How does a small protein grip a surface that offers little in the way of grease? This site on NGG1p interacting factor NIF3, from Pseudomonadota, is a patchwork of helix and loop, where positive and negative charges sit among histidines, prolines and other polar residues. Water already suits most of those groups, so a binder has to replace the hydrogen bonds it displaces.

Target sequence: MQLQSIYRVTVFVPQSALRNLLDGIKQVYPLGDACYDSVLWYVGEACEEFRPLPGSSPAHGSIGELHREAVNMVVFSIPRERALLDRILEEGVREHHPWESPGIFIEESWLPSYQDEIAHATST

Starting minibinder, 86 residues: LSLAKEYFDSEILDKLVKVLKKKYKKNLKLIKDEGEYSQTFKIEDDDGNEYRVLFNADKDDNVYVYMRKLPDGHYKEVDIEVEELQ

Computed backbone of the complex, before any changes:
């Protein structure tokens, strides 16, 4: 068993643009390996909460009022390559996300690979 | 909830472009080179301006359209009712 160094990427997106975001990311990077592509996870019916402060220009809600938006939490992993991450964030996410400041989190992490344990017996 | 292709065919895209032509009073046409995903696509007006369109629909027949002028414009929501795509 091997550990692959990855970025774990989380993006919050409204249902109104979920499919657009997922397709946009996949156009930059297929999200997978030799055996699978288009691998991602999302959790529906999440809620983003915030209160706009004086001096802000809120797209929704009013200054000083607590605002809640229905969102999906999208999670995927990519190889830990900064240039790839930058392309995904610009060409995939920002080009296909309707909001100017979407919630995005980047975490360094590891992904296990079990295929190396059987390479001894295979002829490919 | 499903990512099924409820509004994801060429007939619906042609109707959407027709609706956008009426709303913006511009001759708009679909740019076929933008690839495989019909819910995200580009259109062009007669002056050569290009726009990116994000198109989606949910199971309750709510339609979501965002449109921005390329390369630097911001997305603006376009108010479209499902009846306009029928």
């Amino acid at each position: 068993m091997q550990l692959q160094s990855i970025y774990r990427v989380t993006v919050f997106v409204p249902q109104s643009a979920l499919r657009n975001l997922l397709d946009g990311i996949k156009q930059v990077y297929p999200l997978g390996d030799a055996c699978y592509d288009s691998v991602l996870w999302y959790v529906g019916e999440a809620c983003e909460e915030f209160r706009p402060l004086p001096g802000s220009s809120p797209a929704h809600g009013s200054i000083g009022e607590l605002h809640r938006e229905a969102v999906n939490m999208v999670v995927f992993s990519i190889p830990r390559e900064r240039a790839l991450l930058d392309r995904i964030l610009e060409e995939g996410v920002r080009e296909h996300h309707p909001w100017e400041s979407p919630g995005i989190f980047i975490e360094e992490s590891w992904l296990p690979s079990y295929q190396d344990e059987i390479a001894h017996a295979t002829s490919t | 909830l499903s990512l099924a292709k409820e509004y994801f065919d060429s007939e619906i895209l042609d109707k959407l472009v027709k609706v956008l032509k009426k709303k913006y009073k511009k001759n708009l046409k679909l740019i076929k080179d933008e690839g495989e995903y019909s819910q995200t696509f580009k259109i062009e007006d007669d002056d050569g301006n290009e726009y990116r369109v994000l198109f989606n629909a949910d199971k309750d027949d709510n339609v979501y359209v965002y449109m921005r002028k390329l390369p630097d414009g911001h997305y603006k929501e376009v108010d479209i009712e499902v009846e306009e795509l029928q």

Every structure here was predicted, and every binding outcome was computed from those structures rather than measured. Each design was made from the current lead, initially the starting sequence, and compared with it.

The first mutation, L54N, replaced a leucine on the binder's third strand that rested against target Asn20 and His96. The target was predicted to find this design a looser partner. No reliable bound arrangement emerged, but a plausible reading is that this spot needs nonpolar packing, even among polar neighbors.

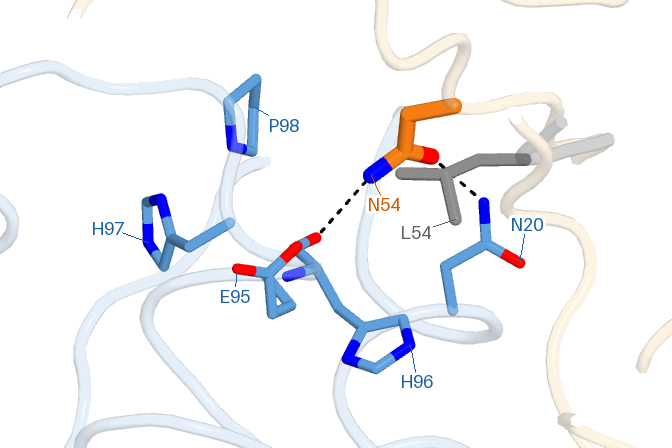
L54N near target Asn20, His96 and Pro98, with the old side chain gray, the new one orange and target residues blue. Throughout, dashed lines are the polar contacts of just the one model drawn; the description keeps to bonds found in a majority of the models.

Y66F removed the hydroxyl from a fourth-strand tyrosine that hydrogen-bonded to target Ser16 and lay against Ser16 and Pro98. The computed outcome was a loss, and the binder's placement became uncertain. Since phenylalanine keeps the ring, the missing hydrogen bond was the likely cause.

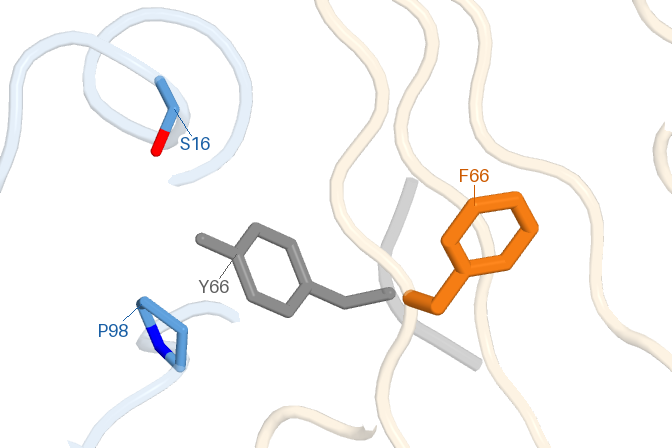
Y66F beside target Ser16 and Pro98.

L3Y+A4G+L54A combined another change at binder Leu54 with two in the first helix, where Leu3 grazed target Arg19 and the Ala4 backbone hydrogen-bonded to it. Predicted binding was reduced, with no trustworthy model of the complex. Alanine may have left a gap, or glycine may have loosened the helix.

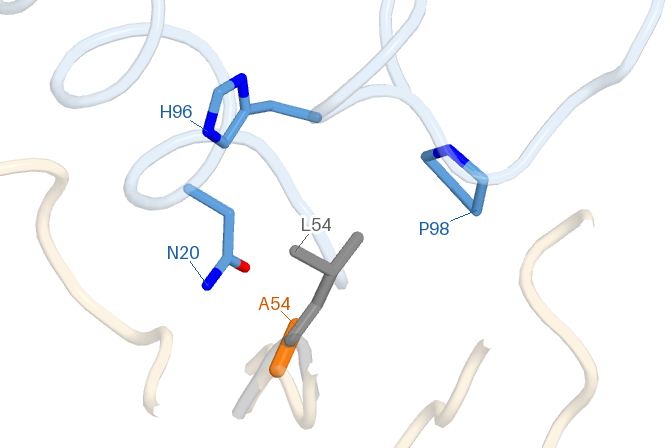
L54A laid onto the earlier design's pose, with target Asn20, His96 and Pro98.

R68Y put a tyrosine in place of the fourth-strand arginine that formed a salt bridge with target Glu95. With this mutation, the target was expected to hold the binder more loosely. The new contacts could not be determined, though a neutral ring would presumably be a poor substitute for a charge pair.

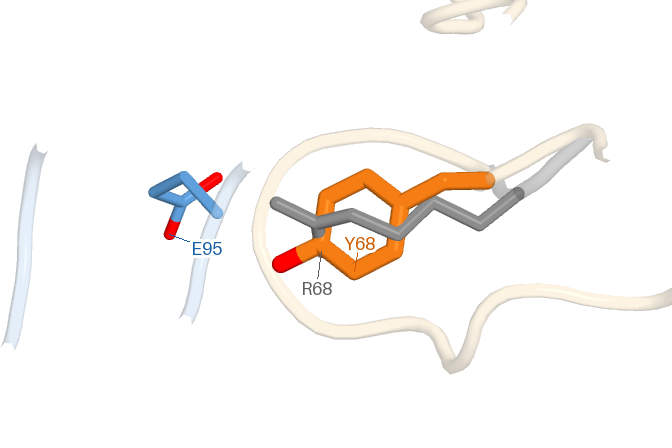
R68Y overlaid on the earlier pose, with target Glu95.

L1Y+Q39E+H74N altered three scattered binder residues. Leu1 brushed target Gln15 and Tyr42, and His74, in a loop, leaned on target Glu100. Gln39, on the second strand, hydrogen-bonded to target Arg19 through its side chain and to Asn20 through its backbone. Against the current lead, the modelled result was a loss. The complex was too uncertain to show which mutation was responsible.

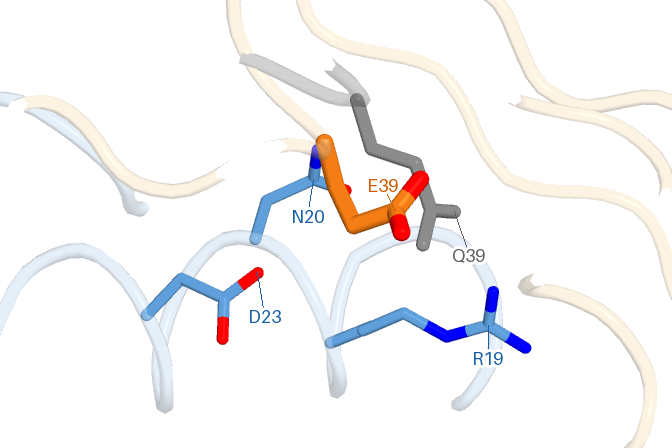
Q39E superimposed on the earlier pose, with target Arg19, Asn20 and Asp23.

E34T+P71A changed a first-strand glutamate and a loop proline, neither in steady contact with the target. Predicted binding improved, and this became the current lead. The new residues made no lasting contact either, while binder Tyr37 lost its packing against target Asp23 and Gln27. The contacts did not explain the gain.

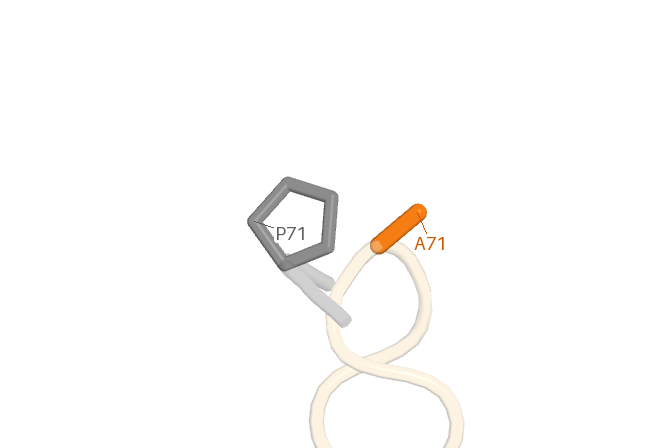
P71A, with no target residue close enough to draw.

S2N+D33V+F41L changed residues in the first helix, first strand and second strand, all without a persistent target contact. The target was predicted to find this a tighter partner, so all three were carried forward. None gained a contact, but the backbones of binder Glu36 and Tyr37 now hydrogen-bonded to target Asp23, despite bringing Glu36's negative charge near that acid. The mutations may have helped this loop settle differently.

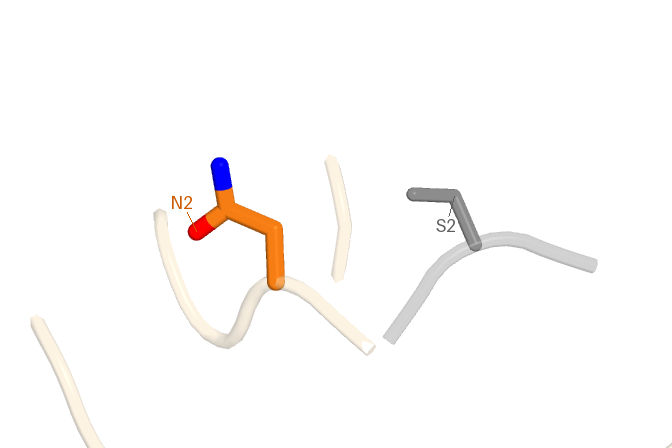
S2N, with the old binder laid onto the new pose and no target residue near enough to draw.

Next came D14K+T34D+H74N. In the current lead, Asp14 in the second helix had no steady partner, Thr34 now hydrogen-bonded to target Gln27, and His74 touched target Ser57 and Glu100. The computed comparison showed a loss. Binder Asp34 only skimmed Gln27, and Asn74 kept just the Glu100 contact, so either change could have contributed.

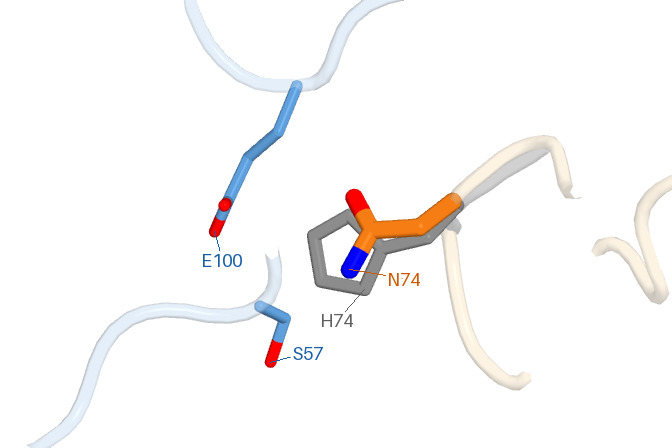
H74N with target Ser57 and Glu100.

Q39A trimmed the second-strand glutamine, whose only contact by then was its backbone hydrogen bond to target Asn20. Modelled binding improved, and alanine joined the current lead. The backbone bond survived, while binder Leu54 lost a contact with target Pro98. No new contact accounted for the gain, though shedding a flexible, unpartnered side chain may have helped.

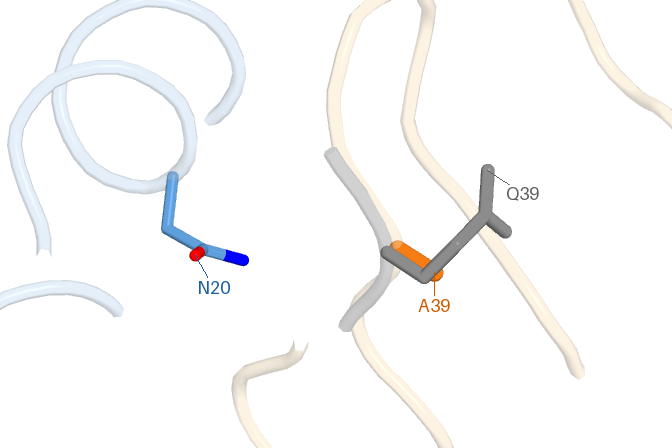
Q39A next to target Asn20.

T40Y+Y66L enlarged a second-strand threonine that touched target His96 and replaced the tyrosine facing target Ser16 and Pro98. The prediction was for a far looser partner, with no dependable placement. Leucine cannot supply the hydrogen bond to Ser16, and a ring at binder position 40 may also have crowded the interface.

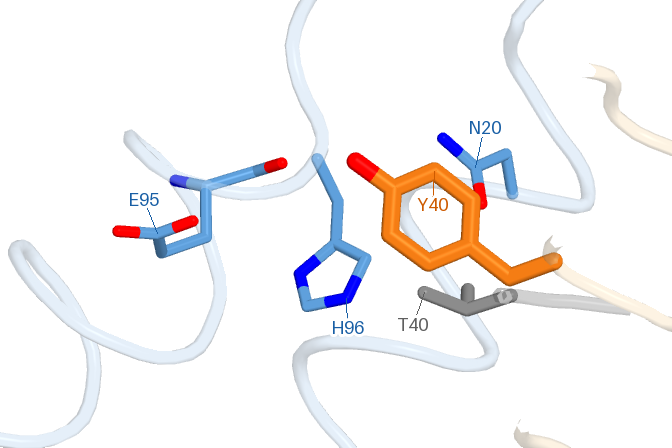
T40Y with target Asn20, Glu95 and His96.

A39P+L54Y+H74A changed the alanine backbone-bonded to target Asn20, the leucine against Asn20 and His96, and the histidine then hydrogen-bonded to Glu100. Relative to the current lead, the predicted loss was large, and the binding geometry was unresolved. Proline lacks a backbone NH and can distort a strand, while tyrosine may have been too bulky, but the three effects could not be separated.

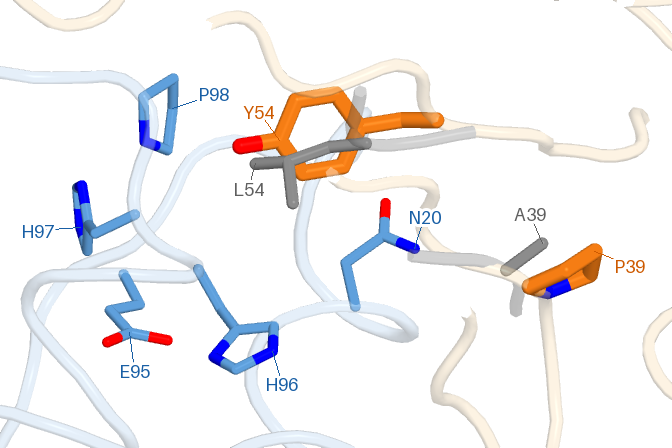
L54Y+A39P near target Asn20, His96 and Pro98.

Y37F+Y66A replaced two binder tyrosines, one bonded through its loop backbone to target Asp23, the other engaging target Ser16 and Pro98. Computed binding fell sharply. The binder shifted, leaving Phe37 scarcely in reach of Asp23 and Ala66 without a steady contact. This fitted the earlier evidence for Tyr66, although Y37F may have shared the cost.

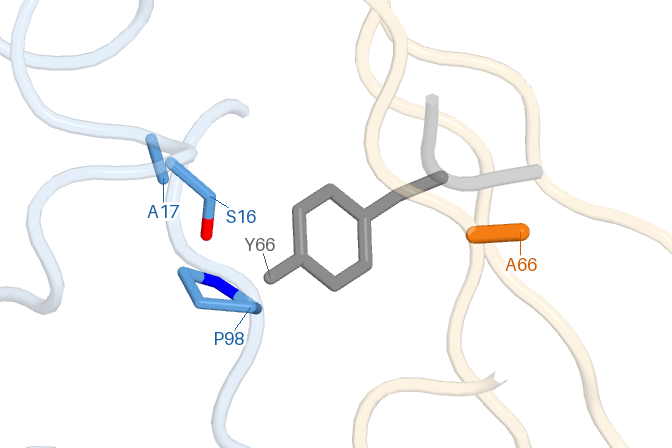
Y66A with target Ser16, Ala17 and Pro98.

S38A took the hydroxyl from a loop serine that nestled against target Arg19 and Asn20 and hydrogen-bonded to Asn20 and Asp23. The target was expected to find this design a looser partner. Ala38 kept the packing and a backbone bond to Asp23, but the side-chain bonds disappeared, as did one from binder Asn56 to Asn20. A new contact between binder Tyr37 and Arg19 apparently could not compensate.

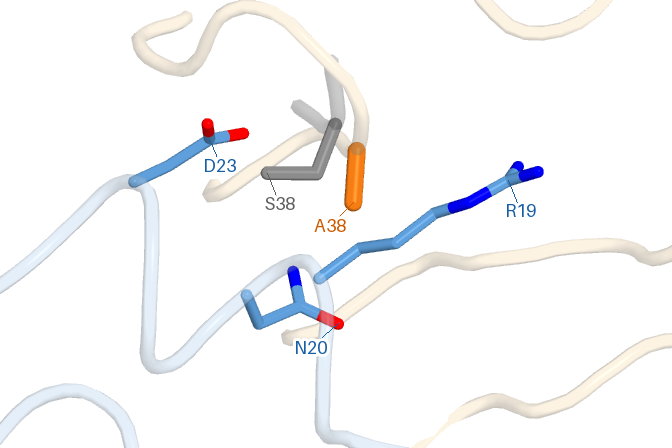
S38A among target Arg19, Asn20 and Asp23.

Y37H+L54R+A57S revisited the leucine against target Asn20 and His96, along with Tyr37 and third-strand Ala57, whose backbones bonded to target Asp23 and Arg19 respectively. The modelled outcome was a heavy loss, without a credible complex. Forcing a long, charged side chain into the leucine's space is one possible explanation.

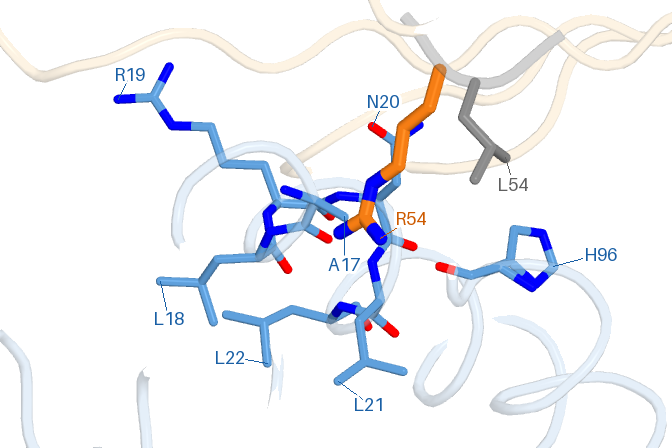
L54R laid onto the earlier pose, near target Arg19, Asn20 and His96.

Y37E+N56D+H74R introduced three charges. Binder Tyr37 had its backbone bond to target Asp23, and His74 bonded to target Glu100. Asn56, on the third strand, touched target Arg19 and hydrogen-bonded to Asn20 and the Ser16 backbone. Predicted binding improved, making this the current lead. Asp56 traded those hydrogen bonds for a salt bridge with Arg19, Glu37 packed against the same arginine, and Arg74 lay against Glu100. Binder Ser38 also gained a bond to the Asn20 backbone. Negative charge around Arg19 probably helped, even with Glu37 close to the acidic Asp23.

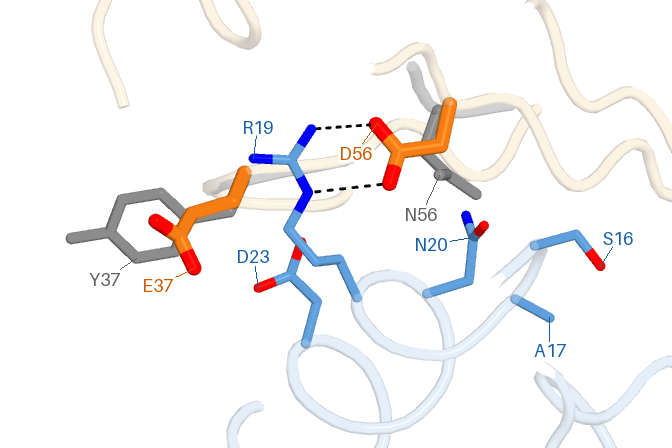
N56D+Y37E with target Ser16, Arg19, Asn20 and Asp23.

A39E+D56N put an acid at the position backbone-bonded to target Asn20 and neutralized the aspartate paired with target Arg19. The target was predicted to find this a much looser partner. Glu39 kept the backbone bond and Asn56 still touched Arg19, but the salt bridge was gone, along with binder Glu37's packing on Arg19 and Ser38's bond to the Asn20 backbone. That suggested a role for the salt bridge, though the longer, charged residue at 39 may also have hurt.

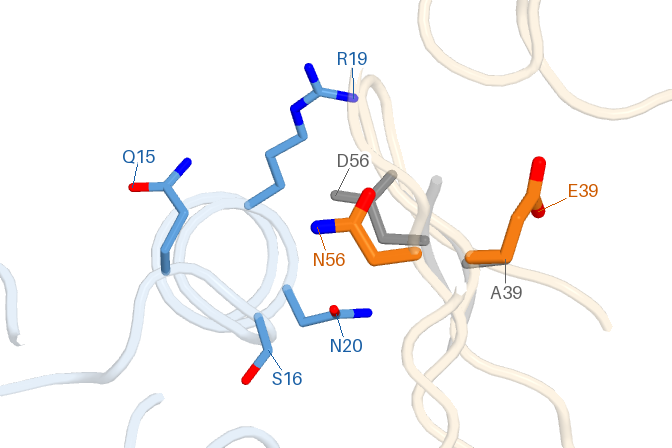
D56N+A39E with target Gln15, Ser16, Arg19 and Asn20.

The best design overall therefore carried S2N+D33V+E34T+Y37E+Q39A+F41L+N56D+P71A+H74R. Its predicted binding was far better than that of the starting design, and its interface was modelled with confidence.

Final sequence: LNLAKEYFDSEILDKLVKVLKKKYKKNLKLIKVTGEESATLKIEDDDGNEYRVLFDADKDDNVYVYMRKLADGRYKEVDIEVEELQ

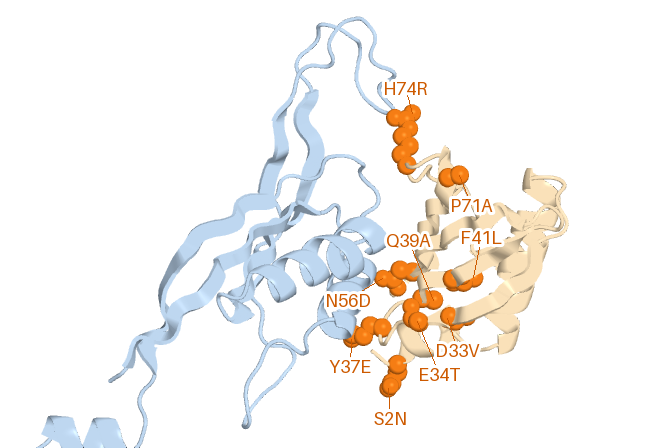
The whole final complex, with the target pale blue, the binder pale orange and side chains that differ from the start as orange spheres.

The predictions favor a binder that meets target Arg19, Asn20 and Asp23 with hydrogen bonds, many from the backbone of binder residues 36 to 39 and 57. Single mutations support a serine hydroxyl at binder position 38 and a small alanine at 39. Acids at 37 and 56, facing Arg19, also appear favorable, although they arrived together with Arg74 and were never tested alone.

Across the rest of the binder's sheet, the models prefer a medium-sized nonpolar leucine at 54 against target Asn20, His96 and Pro98, a tyrosine at 66 with its hydroxyl on target Ser16, and a positive arginine at 68 for target Glu95. Binder Arg52 also paired with Glu95, and Tyr75 covered target His97 and Pro98, but neither was varied. The predictions argue against removing the hydroxyls at 38 and 66, neutralizing 68 or making 54 polar. On the weaker evidence of combined mutations, they also discourage resizing 54, adding bulk at 40, and placing proline or glutamate at 39.